# Study questions on a helical binder for a carrier domain

The target is Carrier domain-containing protein, from Streptomyces.

Target sequence: MGTVSKQELAKRVKSVVVDALDLDMEASALADDMSLYSSTLKMDSMTLLHLLVTFEGEFDIEIDDEIVMNANLDTVHSLVNLVWGVVSTRDAEPVPVAARDGLEG

Starting binder: SRLEALVEAAAELIEEADRAAESGEDEREKVYLLEKAIILIFAILFEADDDEDGEEVEELAEELLGQIVSKYPEFRDRIERYERLFITLWNMFN

Co-folded model of the target and the binder:
Amino acid sequence: MGTVSKQELAKRVKSVVVDALDLDMEASALADDMSLYSSTLKMDSMTLLHLLVTFEGEFDIEIDDEIVMNANLDTVHSLVNLVWGVVSTRDAEPVPVAARDGLEG
Amino acid sequence: SRLEALVEAAAELIEEADRAAESGEDEREKVYLLEKAIILIFAILFEADDDEDGEEVEELAEELLGQIVSKYPEFRDRIERYERLFITLWNMFN
Repeated sequence: MGTVSKQELAKRVKSVVVDALDLDMEASALADDMSLYSSTLKMDSMTLLHLLVTFEGEFDIEIDDEIVMNANLDTVHSLVNLVWGVVSTRDAEPVPVAARDGLEG
Repeated sequence: SRLEALVEAAAELIEEADRAAESGEDEREKVYLLEKAIILIFAILFEADDDEDGEEVEELAEELLGQIVSKYPEFRDRIERYERLFITLWNMFN
């Protein structure tokens, strides 16, 4: 069970971006509003797929095309939100009722 | 020529993955190399479709993808998902 804050996850996402894209910059220098299409990131279809696949391994998640379509990917913040949404939904699942049968007493 | 060089690069990634698989030392490296090869193959296929000289390159890239599926059948579902992802991403940029 993760108790990771969104801020901590965002730092990790940015670190993965810098490392996966082999950028010559510090992860902390990736502004949230920086465009994925900017001269710094220069995202294209291949690069973004590579990045999403890297996220899957790093965060042990699966990113389907529907998630991407709904994410409206345009900025660094949108990448953080995509990963946060998948991770937090996975971690937020309630404890199975059978495992907590004494709670209602 | 550029596309041909990319096909050669994809073939090299598959060969490296084959060597990693044979050694059995690093399953993670095998997976990483195959992921990179698959992503590159899809980039080649979509770019070659736009290129008037691309038919031969497309055939070579499709053969490489077939080799991956034949050698590593556990990657079949992953390849299908990557294809859907790539189509979605391609439409975003084009």

The structures here are computed, and so is every reported effect on binding: each rests on an interface score, not on an experiment.

## The end of helix 4

Trial 1. The binder's F93, on helix 4, lies against the target's Y37, M43, D44, S45 and L48. The mutation is F93D. Is it predicted to compromise recognition of the target?

Result: Yes, recognition is predicted to be compromised, by a plain margin. D93 keeps only slight contact with Y37, D44 and S45, and the binder's E35 lets go of V53. A likely reason is that a small, charged side chain replaces a large aromatic one, close to the target's own acidic D44. The reference is still the starting binder.

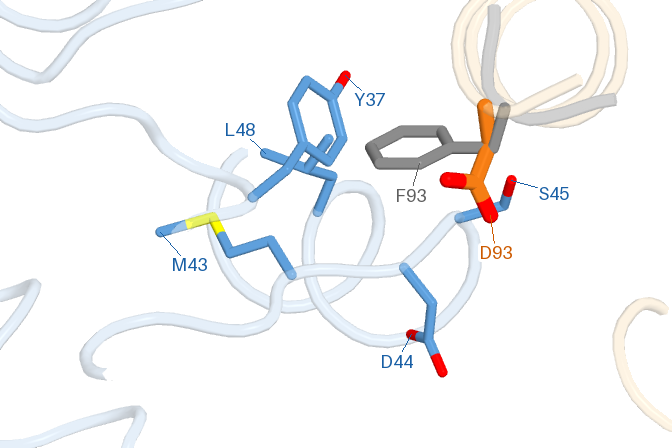
Close-up of F93D with the target's Y37, M43, D44, S45 and L48; the old side chain is gray, the new one orange and the target's residues blue. Here and below, any dashes link polar atoms that lie close in one sampled model; some don't hold up in repeat predictions, and the text doesn't count them.

Trial 2. The double mutation is L89F + F93K. L89 sits among the target's S45, L48, L49 and L52, and its backbone hydrogen-bonds to S45; F93 covers Y37 to L48 as before. I need a binder predicted to be at least as good as the reference. Does this variant clear that bar?

Result: No, it is predicted to fall far short. F89 keeps its nonpolar neighbours and adds V68, but its backbone bond to S45 is gone. K93 only grazes M43 and D44, and R81 loses its hydrogen bond to the backbone of I63. Trading an aromatic ring for a charged chain may contribute, but the pair cannot be separated. The reference stays.

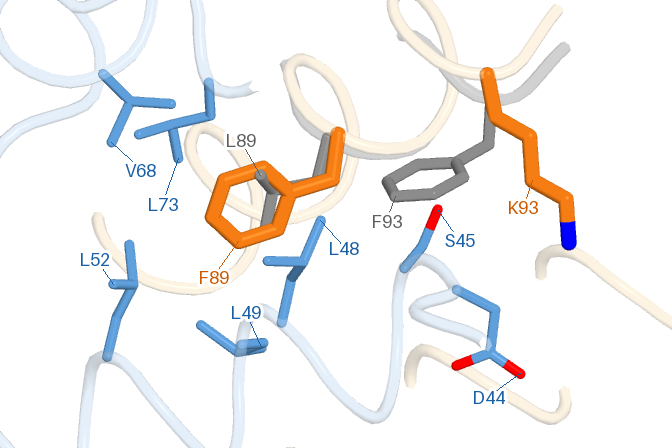
Close-up of L89F and F93K with the target's D44, S45, L48, L49, L52, V68 and L73.

## Positions 81 to 85, with helix 2 alongside

Trial 3. L85, on the binder's helix 4, touches the target's L49, D64 and D65. The mutation is L85F. We are deciding which designs to keep, so should this variant be expected to bind the target worse than the reference?

Result: Yes, much worse than the reference, by prediction. Oddly, F85 meets more of the target: L49, L52, I63, D65 and V68. K36 also gains contact with H50. The contacts do not explain the loss; perhaps the larger ring is simply too bulky here. L85 is kept.

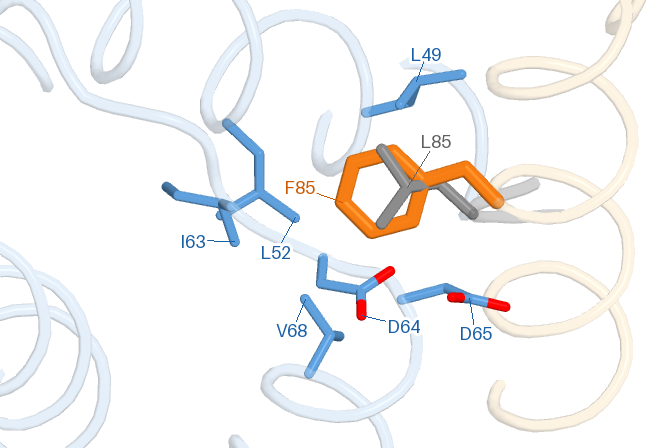
Close-up of L85F with the target's L49, L52, I63, D64, D65 and V68.

Trial 4. The mutations are I39H + R81L. On helix 2, I39 nestles against the target's L49, H50 and V53. On helix 4, R81 forms salt bridges with E56 and E62 and hydrogen-bonds to the backbone of I63. Please excuse the basic question, but what do these changes do to predicted affinity for the target?

Result: They reduce it greatly, according to the model. H39 bonds to the backbone of M46 and touches M46 and L49, while L81 rests on V53 and E56. E35 gains a hydrogen bond to H50, but A43 loses M46 and R84 loses D65. Leucine cannot replace arginine's charge pairing, a plausible part of the loss, though H39 may share the blame. Neither mutation is carried forward.

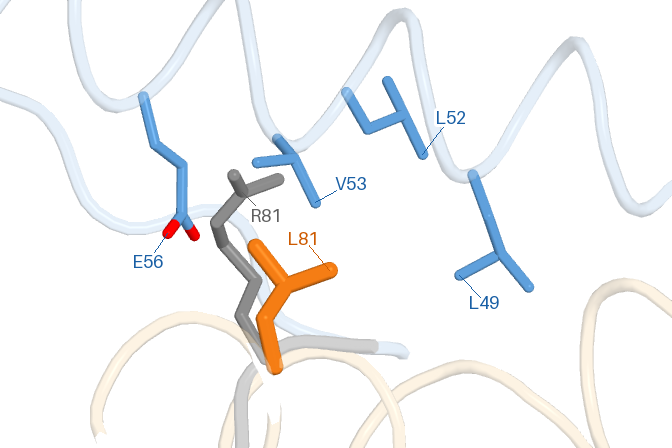
Close-up of R81L with the target's L49, L52, V53 and E56, the old binder laid onto the new pose.

Trial 5. The mutations are E35L + F93K. E35, on helix 2, leans on the target's V53; F93 fills its place among Y37, M43, D44, S45 and L48. Is the pair predicted to compromise recognition of the target?

Result: Yes, recognition is predicted to be plainly compromised. L35 makes only faint contact with V53, and K93 keeps Y37 alone of the five residues. L89 picks up V68. The shrunken contact at position 93 is a reasonable suspect, but the trial does not isolate it. The reference is unchanged.

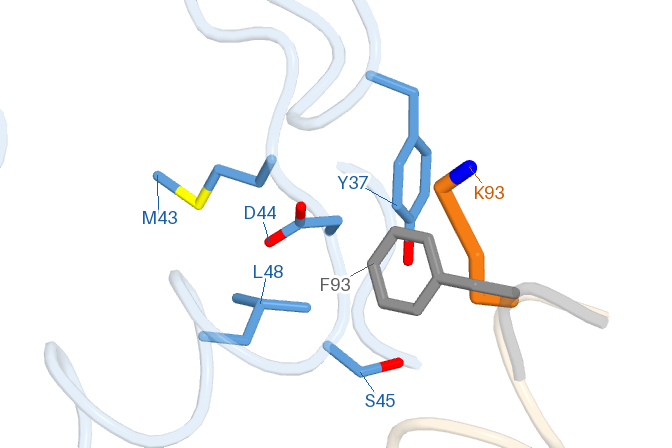
Close-up of F93K with the target's Y37, M43, D44, S45 and L48.

Trial 6. The mutations are Y82I + L85K, both on helix 4. Y82 rests on the target's V53, and L85 on L49, D64 and D65. I need a binder predicted to match the reference or beat it. Does this variant clear that bar?

Result: No, it is expected to fall far short. I82 still covers V53. K85 keeps L49, forms a salt bridge with E56 and bonds to the backbone of I63. Meanwhile R81 loses its own bond to that backbone, and R84 loses its salt bridge with D65. The new charge pairing may not repay those losses, but the two mutations remain entangled. Y82 and L85 stay.

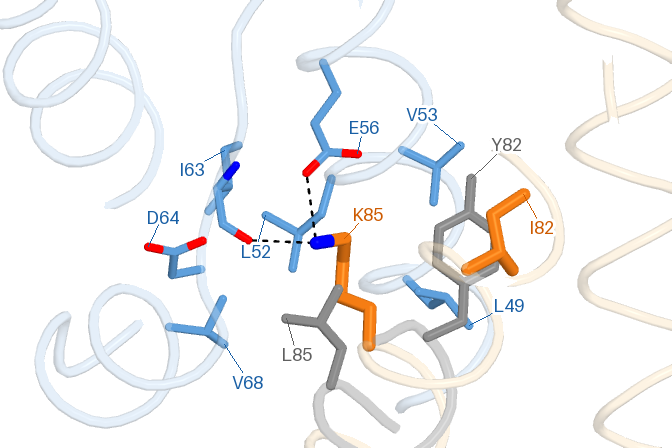
Close-up of Y82I and L85K with the target's L49, L52, V53, E56, I63, D64 and V68.

Trial 7. R84, on helix 4, contacts the target's D65 and forms a salt bridge with it. The mutation is R84H. Should this variant be expected to bind the target worse than the reference?

Result: Yes, plainly worse than the reference, by prediction. H84 hardly reaches D65 and the salt bridge is gone; R81 also loses its bond to the backbone of I63. Histidine is shorter than arginine and mostly uncharged at neutral pH, so weaker charge pairing is the likely reason. R84 is kept.

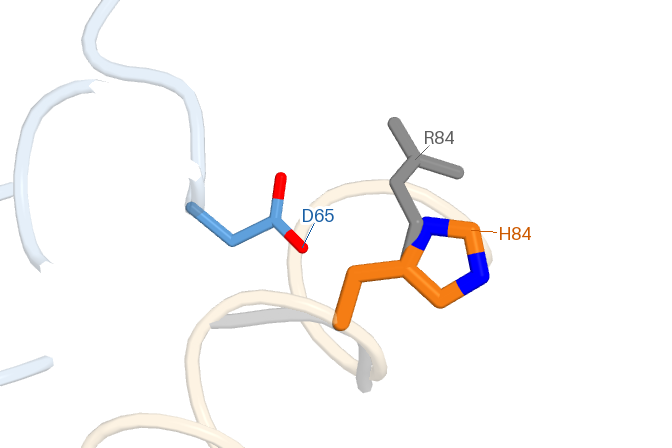
Close-up of R84H with the target's D65.

## The middle of helix 4 and its neighbours

Trial 8. F86, on helix 4, lies over the target's S45, M46 and L49. The mutation is F86M. What does it do to predicted affinity for the target?

Result: It raises it, by a plain margin in the model. M86 still touches S45 and L49 but no longer M46, so the contact list does not explain the gain. Perhaps a slimmer, more flexible nonpolar chain fits better than a rigid ring. F86M is carried forward, and the reference now has M86.

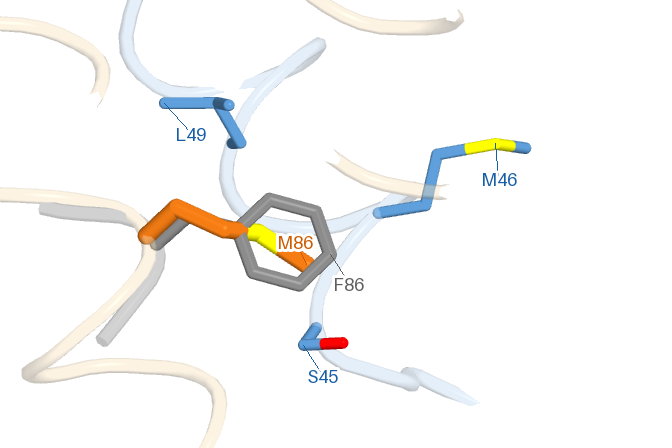
Close-up of F86M with the target's S45, M46 and L49.

Trial 9. In the new reference, L89 sits against the target's S45, L48, L49 and L52. The mutation is L89Q. Is it predicted to compromise recognition of the target?

Result: Yes, recognition is predicted to be badly compromised. Q89 stays near S45, L48 and L49 and hydrogen-bonds to the backbone of L49, but it loses L52, and E35 loses V53. The likely reason is that a polar amide is poorly suited to a largely nonpolar site, and one hydrogen bond does not make up for it. L89 is kept.

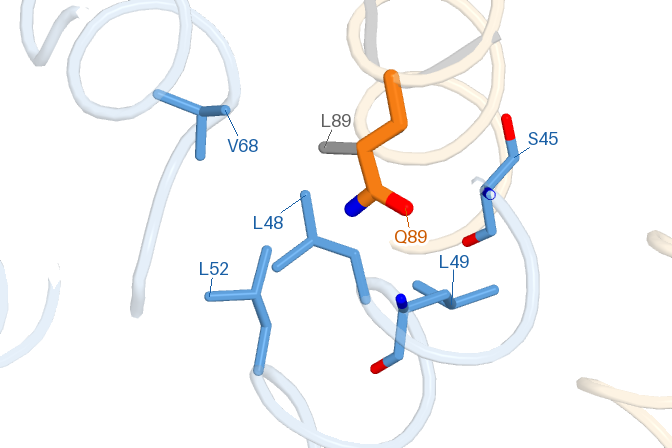
Close-up of L89Q with the target's S45, L48, L49, L52 and V68.

Trial 10. The mutations are I39M + L85F. I39 touches the target's L49, H50 and V53; L85 touches L49, D64 and D65. Does this variant clear the bar of predicted binding at least as good as the reference?

Result: No, it is predicted to fall far short. M39 keeps L49 and V53 but drops H50. F85 keeps all its old contacts and adds I63 and V68, while E35 loses V53. As in trial 3, extra contact from F85 goes with a large predicted loss, which again suggests a ring too big for the site, though M39 may add to it. The reference stands.

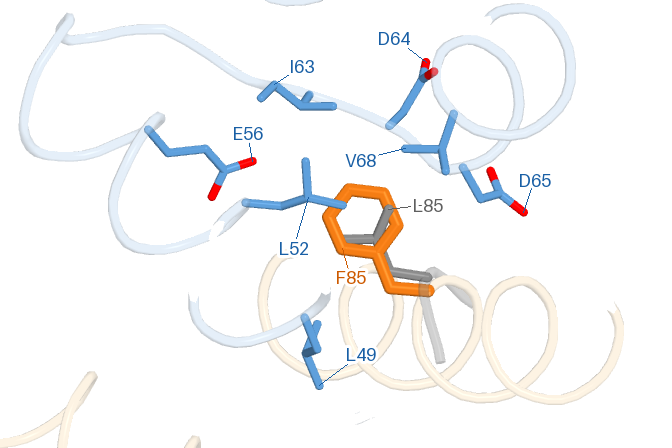
Close-up of L85F with the target's L49, L52, E56, I63, D64, D65 and V68.

Trial 11. The mutations are A43G + T88I. A43, on helix 2, touches the target's M46; T88, on helix 4, touches V68 and M69. Should this variant be expected to bind the target worse than the reference?

Result: No, about the same as the reference, by prediction. G43 has only marginal contact with M46. I88 rests on D65 and M69, and L85 swaps D64 for V68. A gain from one mutation could be hiding a cost from the other, but the trial cannot show it. Neither is carried forward.

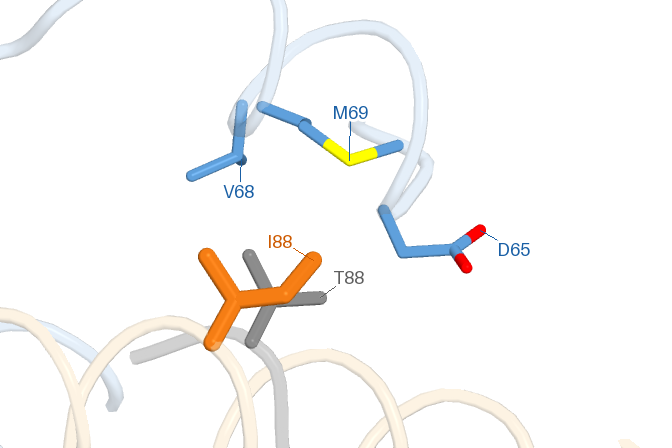
Close-up of T88I with the target's D65, V68 and M69.

Trial 12. The mutations are L40I + T88I. L40, on helix 2, has only slight contact with the target's M46; T88 touches V68 and M69. What does the pair do to predicted affinity for the target?

Result: It raises it, again by a plain margin in the model. I40 touches M46 as lightly as before. I88 meets D65 and M69, and L85 trades D64 for V68, the same shifts as in trial 11. Greater nonpolar character at position 88 may help, but the pair leaves the credit shared. Both mutations are carried forward, so the reference now has I40, M86 and I88.

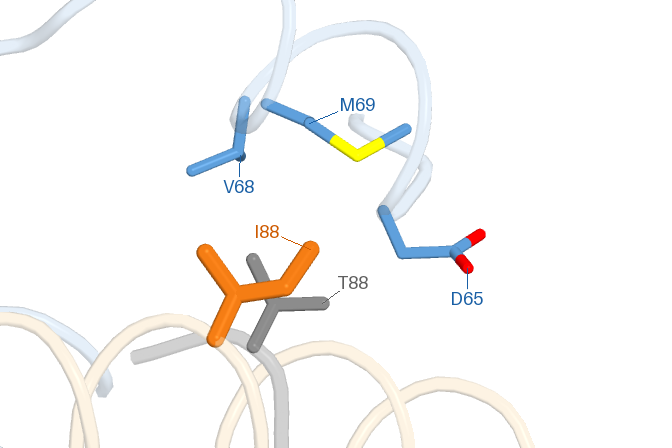
Close-up of T88I with the target's D65, V68 and M69.

## Helix 2, helix 1 and helix 4 again

Trial 13. The mutations are I39V + E80P. I39 touches the target's L49, H50 and V53; E80, on helix 4, has no steady contact with the target. Is the pair predicted to compromise recognition of the target?

Result: Yes, recognition is predicted to be plainly compromised. V39 touches M46, L49 and H50, and P80 still meets nothing. L6 gains M46, Y32 and K36 gain H50, and M92 loses L73. Proline tends to disrupt helices, so E80P could disturb the binder's shape, but this trial alone cannot assign the loss. The reference stays.

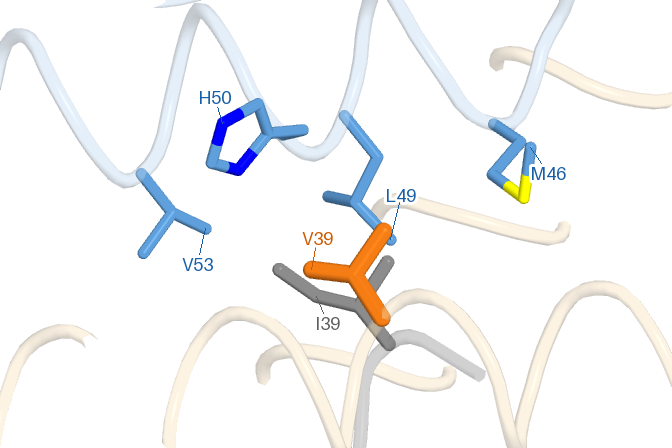
Close-up of I39V with the target's M46, L49, H50 and V53.

Trial 14. The mutations are L89I + F93Y. L89 touches the target's S45, L48, L49 and L52; F93 touches Y37, M43, D44, S45 and L48. Does this variant clear the bar of predicted binding at least as good as the reference?

Result: No, it falls plainly short in the model. I89 loses L52, Y93 keeps all five of its contacts, and W90 gains S45. The differently shaped I89 or the added hydroxyl of Y93 could be at fault; the contacts do not settle which. L89 and F93 stay.

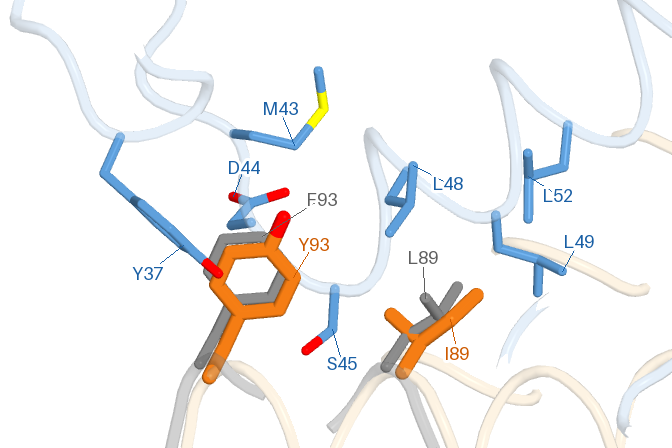
Close-up of L89I and F93Y with the target's Y37, M43, D44, S45, L48, L49 and L52.

Trial 15. L13, on the binder's helix 1, has no steady contact with the target. The mutation is L13E. Should this variant be expected to bind the target worse than the reference?

Result: No, about the same as the reference, by prediction. E13 has no steady contact with the target either, which probably explains why so marked a change in polarity matters little. The mutation is not carried forward.

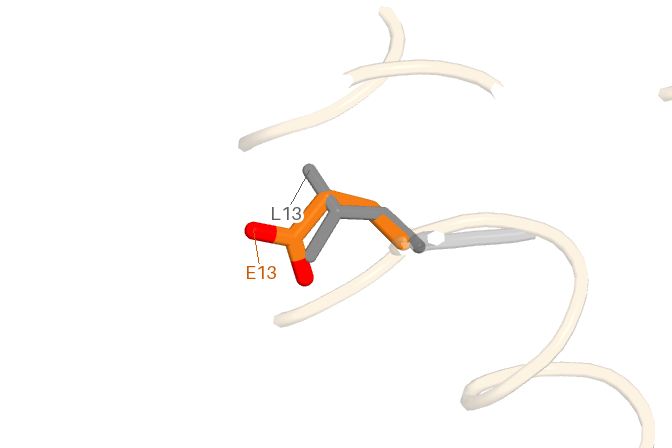
Close-up of L13E, where no target residue is close enough to be drawn.

Trial 16. I39 touches the target's L49, H50 and V53. The mutation is I39V, this time alone. What does it do to predicted affinity for the target?

Result: It leaves it about the same. V39 touches the same three residues, and a slightly smaller nonpolar chain seems to serve equally well. Set beside trial 13, this points to E80P as the main source of the loss there. I39 remains in the reference.

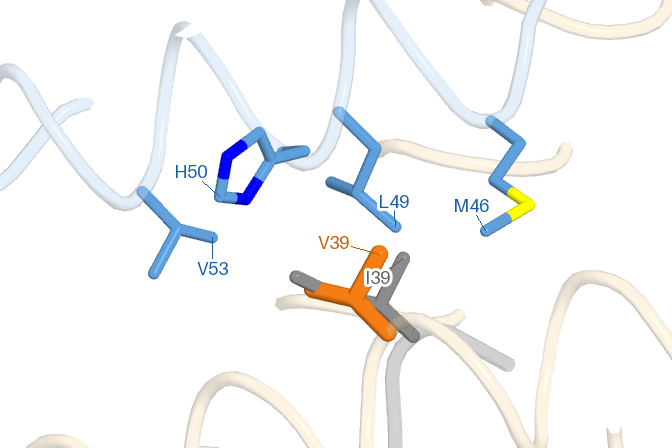
Close-up of I39V with the target's M46, L49, H50 and V53.

Trial 17. The mutations are R84N + L89K. R84 forms a salt bridge with the target's D65; L89 touches S45, L48, L49 and L52. Is the pair predicted to compromise recognition of the target?

Result: Yes, recognition is predicted to be badly compromised. The model does not place the new complex reliably, so no new contacts can be read for N84 or K89. Losing a charge partner for D65 and putting a charge at a nonpolar site are both plausible causes, not separated here. The reference is unchanged.

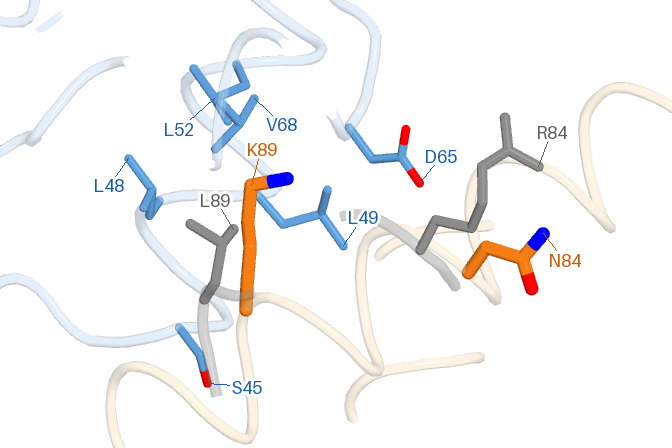
Close-up of R84N and L89K with the target's S45, L48, L49, L52, D65 and V68.

Trial 18. The mutations are E35Q + R84E. E35 leans on the target's V53, and R84 pairs with D65. Does this variant clear the bar of predicted binding at least as good as the reference?

Result: No, it falls plainly short by prediction. Q35 still touches V53, but E84 brings a negative charge close to the negative D65, and M92 loses L73. Repulsion in place of a salt bridge is the likely reason, though E35Q is not tested alone. The mutations are not carried forward.

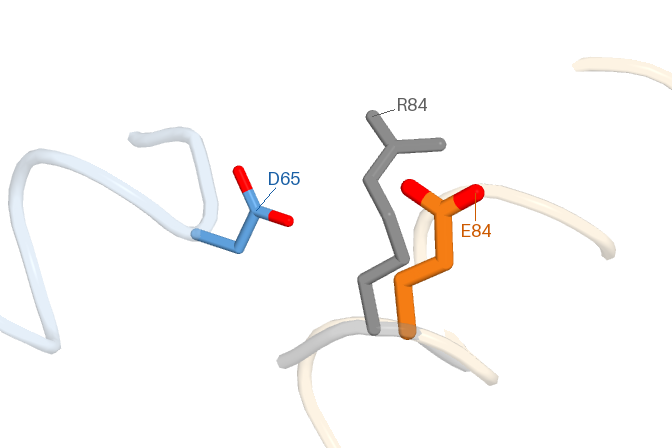
Close-up of R84E with the target's D65.

## The final design

The overall best is the reference from trial 12: the starting binder with L40I, F86M and T88I. It is predicted to bind far better than the start, and its modelled interface is confident.

Final binder: SRLEALVEAAAELIEEADRAAESGEDEREKVYLLEKAIIIIFAILFEADDDEDGEEVEELAEELLGQIVSKYPEFRDRIERYERLMIILWNMFN

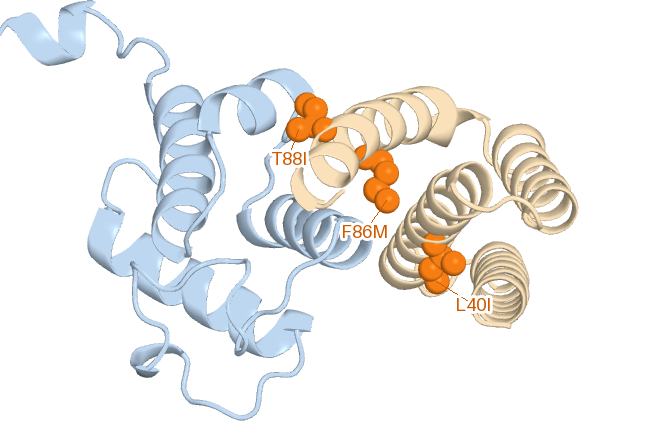
The whole final complex, with the target pale blue, the binder pale orange and the side chains that differ from the start as orange spheres.

## What this target wants from a binder

The predictions favor a nonpolar face on helix 4, flanked by positive charge. Position 89 wants leucine, set among the target's S45, L48, L49 and L52: glutamine alone is costly, and phenylalanine, isoleucine and lysine appear only in losing pairs. Position 93 wants phenylalanine against Y37, M43, D44, S45 and L48. Aspartate alone does worse there, while lysine and tyrosine lose in company. Position 85 favors leucine; phenylalanine fails even alone, despite its added contacts, so more contact is not always better.

Position 86 favors methionine over phenylalanine. Isoleucine at 88 is promising but unproven, since it gains beside L40I and is neutral beside A43G.

The target's acidic residues call for arginine. R84 pairs with D65, and every replacement tried there accompanies a loss, histidine even alone. R81 pairs with E56 and E62, but its only replacement is tested alongside I39H.

On helix 2, position 39 accepts isoleucine or valine against L49, H50 and V53; histidine and methionine are tried only in losing pairs. The best side chain at 35 remains open.

What to avoid, then, is polar or charged side chains at position 89, negative charge facing D44 or D65, a bulky ring at 85 and, probably, proline within helix 4.